The target was an HPr family phosphocarrier from Bacillota, a small protein of the kind that relays phosphoryl groups in bacterial sugar uptake. Its binding site was largely helical, with a group of arginines lying beside a more hydrophobic patch. The starting design was an 89-residue minibinder that met this surface with its first two helices.

Target sequence: MIVRELEVLNELGFHSRVACRITRSAGEFQSSVHVKKNGQSFDLKNVTGVMMANAKHGDVVTVEIEGPDEEAAAAAMEKLFAEKFGER

Starting binder sequence: SKKELKQEIDDALVDLFDEAEESGMSDDDIDIILDSFAFLIITGKPEEKTLKKLKKMGKKISSGNYSKKLKDAFKKMARLVKEFLDENQ

The two are predicted to dock like this:
């Protein structure tokens, strides 16, 4: 299991288009990818799950990655967050 | 199964997003489509206002100068969401 604290840097946070981009990226990996927020777990391979996490610009979320390709999945999530999911 | 339907819906949402972007659909229209379908999935309720938005967007896509892939992706998503809502009633 890899645990990362990642900041939501894009202006709109986890809105619908970003949710699709996150789910597309997470779906490339066999490892589970979850955001932990306020005692709840949200599956990043599920578009509506990402939207329900409802992370906002400036939020720091805990991302937990576990599986056979967890190092690659964690690197992909770190890059995706750092790149603001390809938007402002 | 209900689990398989949920997975088909998630795959169809991403596919719909990809086709909408590739067809050059505006960000505003993409947001309307994705937010409306997601609302129906999250709530499990066939809210009339949301269904009307999707019907209007379906007509816009069907009559517009958009790709066949986008038209097909929208129809597939609408069918899956209807199936999902019917199973939740």
């Amino acid at each position: 299991m890899i645990v990362r604290e990642l900041e939501v840097l894009n202006e709109l946070g986890f809105h619908s288009r970003v949710a699709c981009r996150i789910t597309r990226s997470a779906g490339e990996f066999q490892s589970s990818v979850h955001v932990k927020k306020n005692g709840q777990s949200f599956d990043l391979k599920n578009v509506t799950g990402v939207m329900m996490a409802n992370a906002k610009h400036g939020d720091v979320v805990t991302v937990e990655i576990e599986g056979p390709d967890e190092e690659a999945a964690a690197a992909a999530m770190e890059k995706l967050f750092a790149e603001k999911f390809g938007e402002r | 199964s209900k689990k398989e339907l949920k997975q088909e819906i998630d795959d169809a949402l991403v596919d719909l997003f990809d086709e909408a972007e590739e067809s050059g659909m505006s960000d505003d229209d993409i947001d309307i489509i994705l937010d409306s379908f997601a609302f129906l999935i999250i709530t499990g309720k066939p809210e009339e206002k949301t269904l009307k938005k999707l019907k209007k967007m379906g007509k816009k896509i069907s009559s517009g100068n958009y790709s066949k892939k986008l038209k097909d992706a929208f129809k597939k998503m609408a069918r899956l969401v209807k199936e999902f809502l019917d199973e939740n009633q």

The basic part of the site comprised target R17, R21 and R24, on a helix that also carried S16, C20 and T23. The hydrophobic part included target V47, T48, M51 and M52, while H15, K45 and N46 lay in adjoining loops. Each mutant was compared with the baseline, the best design up to that point. All structures and binding effects were computed, and experiments would be needed to confirm them.

## F17H

Substituting F17H in binder helix 1 was predicted to weaken binding. The phenylalanine had rested against target R17, C20 and R21. Histidine no longer reached R21, and binder L34 lost its contact with target C20. The smaller, more polar ring probably covered the cysteine and the aliphatic stems of the arginines less well.

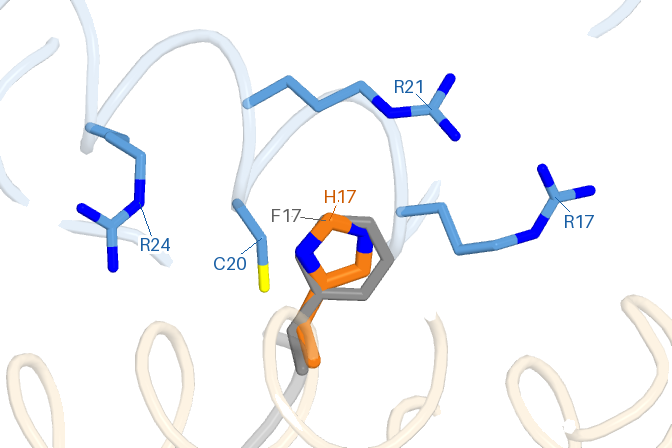
F17H is shown with the old side chain in gray, the new one in orange, and target R17, C20, R21 and R24 in blue. Here and below, any dashes link polar atoms that lie close in one sampled model; the description keeps to bonds found in a majority of the models.

## E4K

The E4K mutant was expected to bind about as well as the baseline. Neither side chain at this helix 1 position made a lasting contact with the target, which may explain why reversing the charge mattered so little. The substitution was not kept.

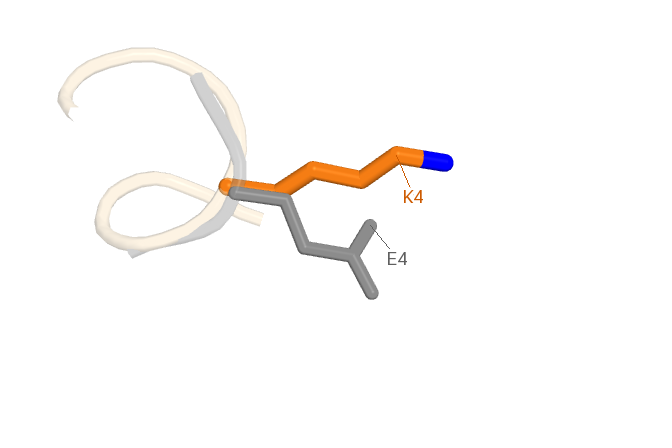
E4K is shown with no target residue near enough to be drawn.

## D31Y

D31Y, in binder helix 2, was expected to reduce affinity greatly. The aspartate had formed a salt bridge with target R17, which a neutral tyrosine could not reproduce. The mutant could not be placed reliably on the target, so its contacts were unknown and the lost charge pair remained only a plausible cause.

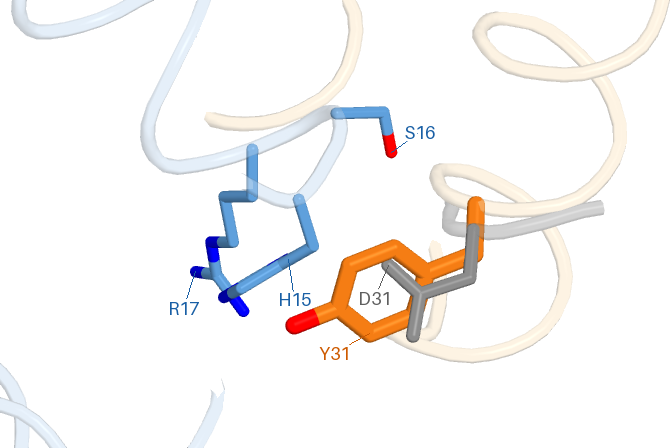
D31Y is shown beside target H15, S16 and R17.

## F17W

With F17W, the design was expected to be a weaker binder. Tryptophan preserved the contacts with target R17, C20 and R21 and extended to R24, while binder D35 gained a hydrogen bond to the backbone of target S16. However, binder V14 lost touch with target R24, and the salt bridges from binder E21 to target R21 and binder D27 to target R17 disappeared. The larger ring appeared to fit at its neighbors' expense.

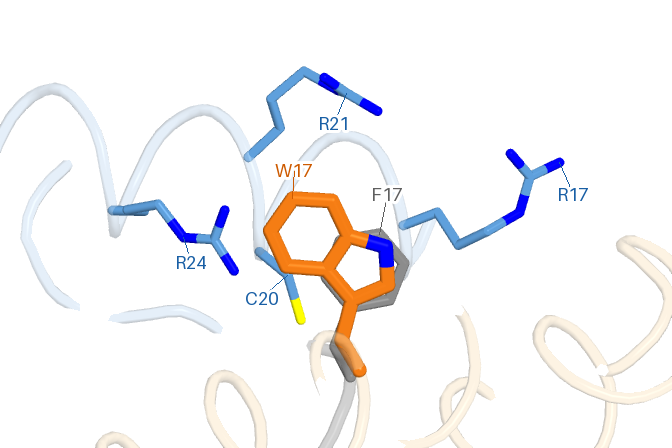
F17W is shown among target R17, C20, R21 and R24.

## L34W

The helix 2 substitution L34W was predicted to weaken binding. Leucine had lain against target S16, R17 and C20, whereas tryptophan met H15, S16, A19, V47 and M51 in a shifted pose. Binder L13 and I41 now reached target M51, but binder D10 lost its hydrogen bond to target N46, and binder V14 parted from target T23 and R24. Accommodating the indole seemed to disturb the seating of helix 1.

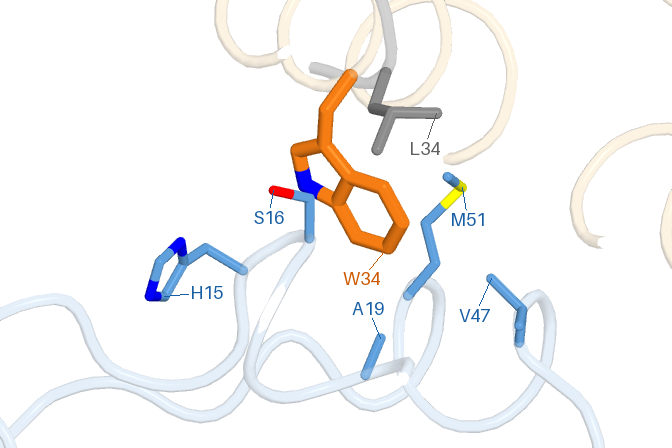
L34W is shown with target H15, S16, A19, V47 and M51, with the old binder superimposed on the new pose.

## D18E

Predicted affinity was essentially unchanged by D18E in helix 1. Glutamate maintained the salt bridge with target R24 and also lay against that side chain, while binder D31 gained packing with target R17. Either acid evidently could reach the flexible arginine, and the baseline retained D18.

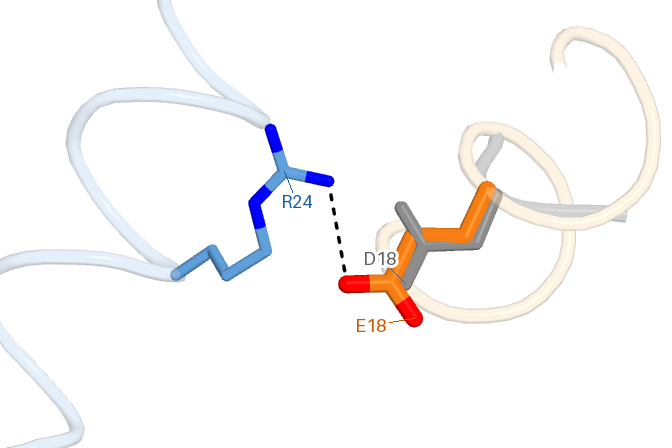
D18E is shown next to target R24.

## D31I

The D31I mutant was expected to be a much weaker binder. Isoleucine touched target H15 in place of the salt bridge to R17, and contacts of binder I30 with target R17 and binder L34 with target C20 were lost. New backbone-mediated hydrogen bonds between binder D35 and target S16 did not compensate. Together with D31Y, this suggested that position 31 needed a carboxylate facing the arginine, although both replacements also added bulk.

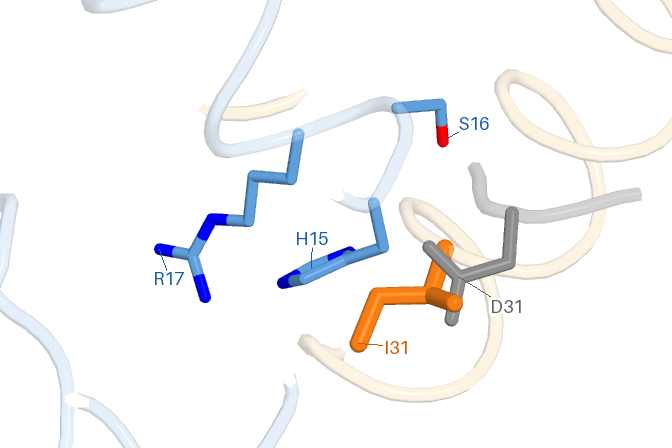
D31I is shown with target H15, S16 and R17.

## D27W

A reduction in affinity was predicted for D27W in helix 2. The aspartate had both leaned against target R17 and formed a salt bridge with it, and tryptophan kept only the packing. With no other contacts changing, charge pairing was probably what made this aspartate useful.

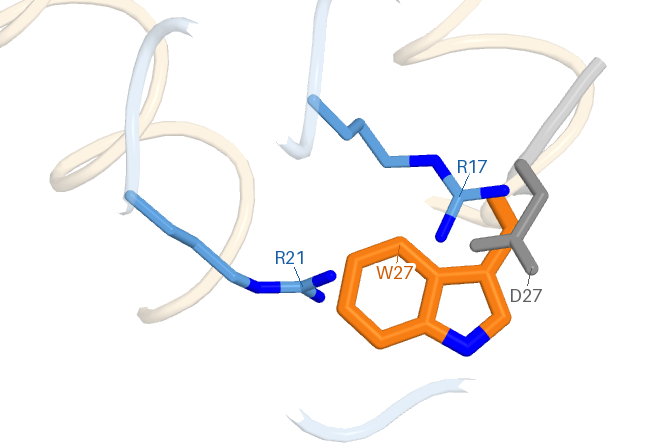
D27W is shown alongside target R17 and R21.

## I42S

I42S was predicted to weaken binding. From helix 2, the isoleucine had covered target T48 and M52, but serine made no persistent contact. A short, polar side chain was presumably a poor match for this hydrophobic part of the site.

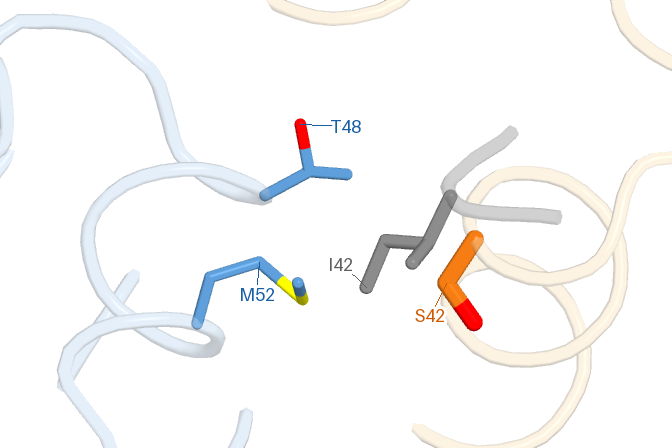
I42S is shown near target T48 and M52.

## F17D

Introducing F17D was expected to reduce affinity. Aspartate stayed against target C20 and formed salt bridges with R17 and R24, but gave up the ring's packing with R17 and R21. Nearby, binder E21 gained a salt bridge to target R17, while binder D10 lost its hydrogen bond to the target V47 backbone and binder L34 lost contact with target S16, among other adjustments. Even amid arginines, added charge pairs apparently could not replace the phenyl ring.

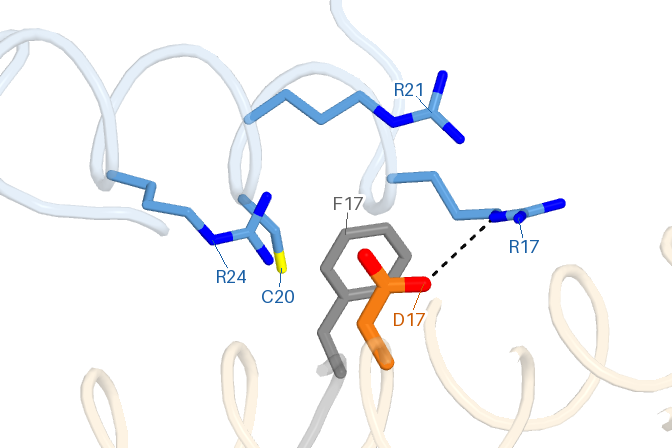
F17D is shown with target R17, C20, R21 and R24.

## F17Q

F17Q was predicted to weaken binding severely. Glutamine touched target R17 and C20 but not R21. Binder V14 separated from target T23 and R24, and binder L34 from target C20, although binder D35 gained a hydrogen bond to the target S16 backbone. Having neither a ring nor a negative charge may explain why glutamine fared worse than the earlier replacements.

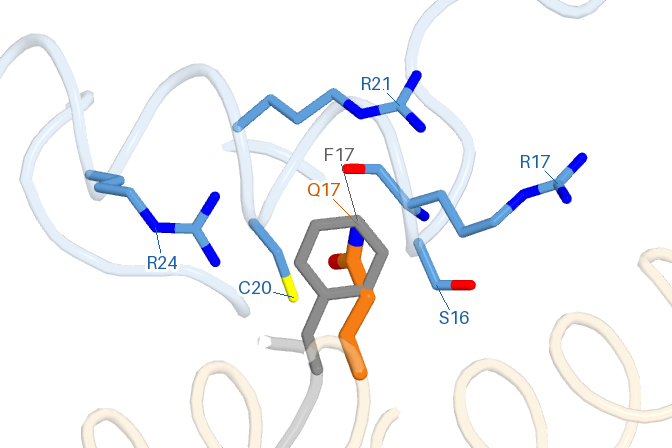
F17Q is shown among target S16, R17, C20, R21 and R24.

## L34T

The L34T mutant was expected to be a weaker binder. Threonine touched and hydrogen-bonded to target S16 but fell short of R17 and C20. Binder D31 gained packing with target R17, whereas binder D10 lost its bond to the target V47 backbone and binder I42 lost target M52. Since both a larger and a smaller residue had fared worse, leucine's size and shape seemed to suit this space.

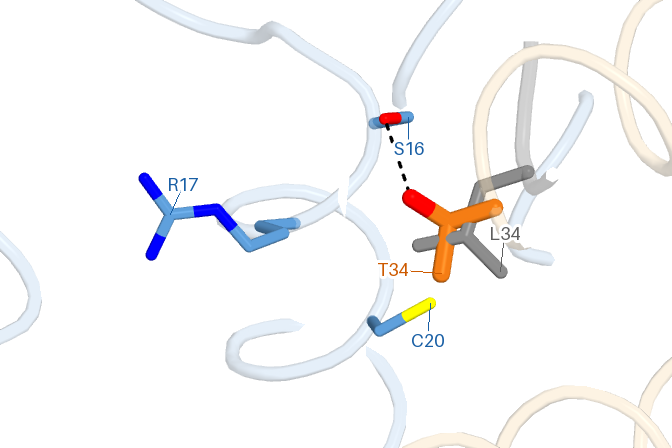
L34T is shown beside target S16, R17 and C20.

## D35Q

No appreciable change in binding was predicted for D35Q in helix 2. The aspartate's hydrogen bond to target S16 gave way to a glancing contact, and binder D31 gained packing with target R17. The hydrogen bond thus appeared to contribute little. The substitution was not carried forward.

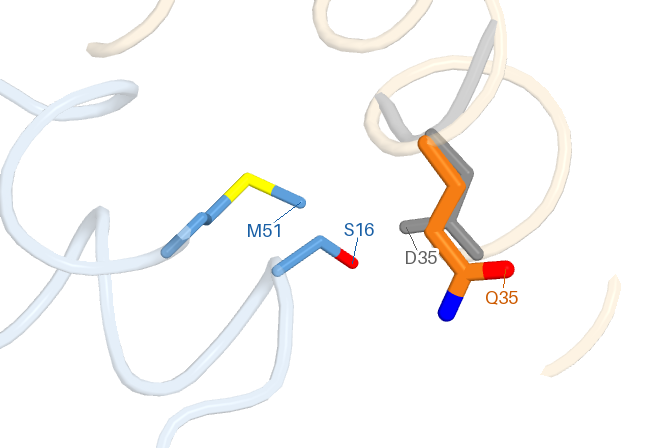
D35Q is shown with target S16 and M51.

## A38L

A38L, in helix 2, was predicted to strengthen binding. Alanine had touched only target M51, whereas leucine spanned S16, V47 and M51. The longer nonpolar side chain probably filled space between the two parts of the site, outweighing the loss of contact between binder I41 and target T48. This mutant became the baseline.

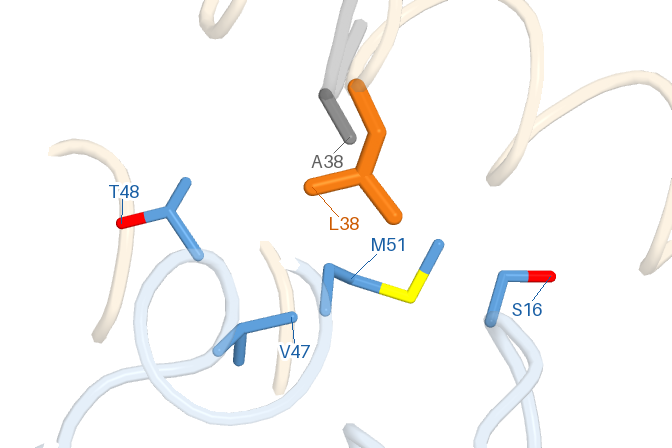
A38L is shown among target S16, V47, T48 and M51.

## F17I

Added to the A38L baseline, F17I was expected to reduce affinity sharply. Isoleucine only grazed target R17 and C20 and missed R21. Binder E21 gained a salt bridge to target R17, but packing of binder D27 with target R17 and binder L38 with target M51 was lost, as was the bond from binder D10 to the target V47 backbone. Hydrophobicity alone seemed insufficient without the reach and flat face of phenylalanine.

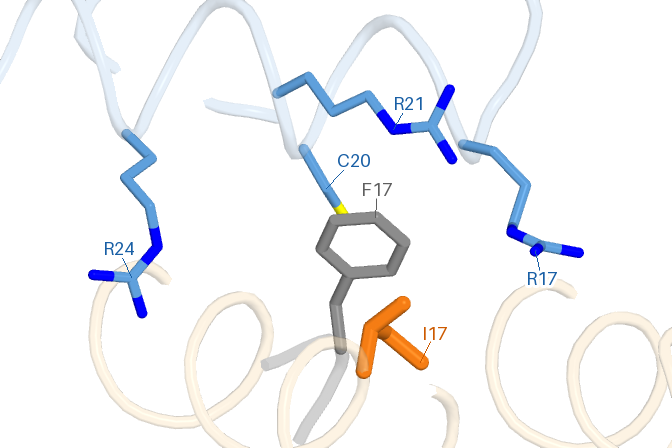
F17I is shown alongside target R17, C20, R21 and R24.

## L34A

With L34A, the design was expected to be a far weaker binder than the baseline. Alanine retained contact with target S16 but not with R17 or C20, and other contacts were unchanged. The truncation likely left a gap in the interface, without the hydrogen bond that threonine had offered.

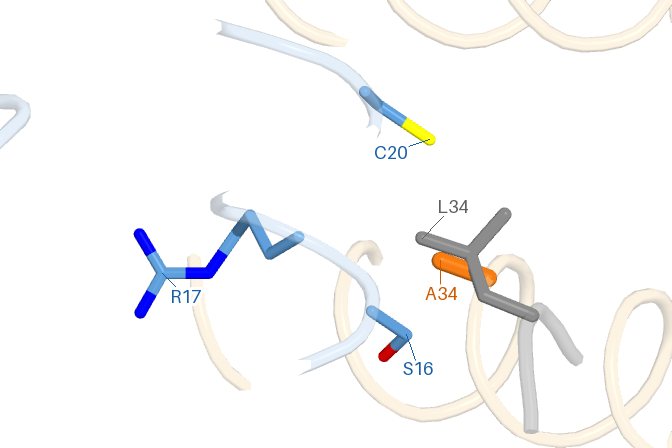
L34A is shown with target S16, R17 and C20.

## D10N

The helix 1 substitution D10N was expected to enhance affinity. Aspartate had touched and hydrogen-bonded to target N46 and had also bonded to the backbone of V47. Asparagine kept the V47 bond and exchanged the N46 contacts for a hydrogen bond to the backbone of target K45. Unlike a carboxylate, an amide can donate as well as accept hydrogen bonds, which may have suited this stretch of main chain. The substitution was retained.

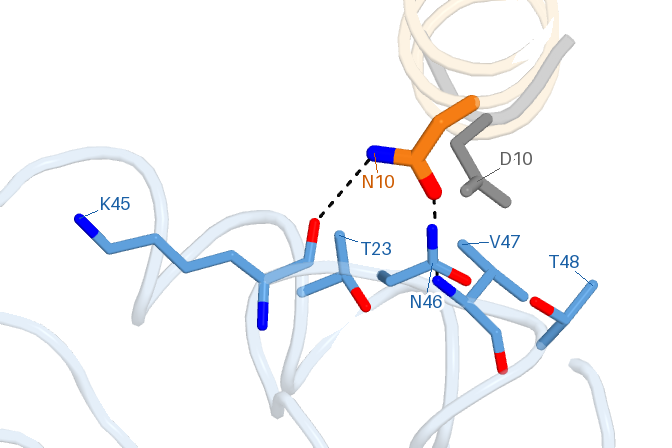
D10N is shown with target T23, K45, N46, V47 and T48.

## The resulting design

The best design combined A38L and D10N. It was expected to be a much stronger binder than the starting design, and its interface was modelled with confidence.

Final binder sequence: SKKELKQEINDALVDLFDEAEESGMSDDDIDIILDSFLFLIITGKPEEKTLKKLKKMGKKISSGNYSKKLKDAFKKMARLVKEFLDENQ

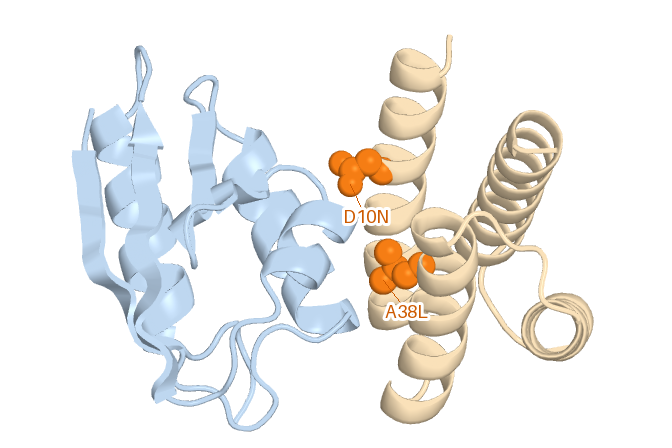
The whole final complex is shown with the target in pale blue, the binder in pale orange, and the side chains changed by D10N and A38L as orange spheres.

Overall, the predictions favored a closely fitted nonpolar center bordered by acids. Binder F17 and L34 covered the surface around target R17 and C20, and every replacement tried at either position lowered predicted affinity. Aspartates at binder positions 27 and especially 31 were favored opposite target R17, while either acid served at position 18 opposite target R24. Toward the hydrophobic patch, the predictions preferred leucine to alanine at binder position 38 and isoleucine to serine at 42, with asparagine at 10 to meet the backbone of target K45 and V47. Binder positions 4 and 35 tolerated the substitutions tried. The changes to avoid, by these predictions, were removing the acids facing target R17, making the central nonpolar residues smaller or more polar, and introducing tryptophan where phenylalanine or leucine already fitted.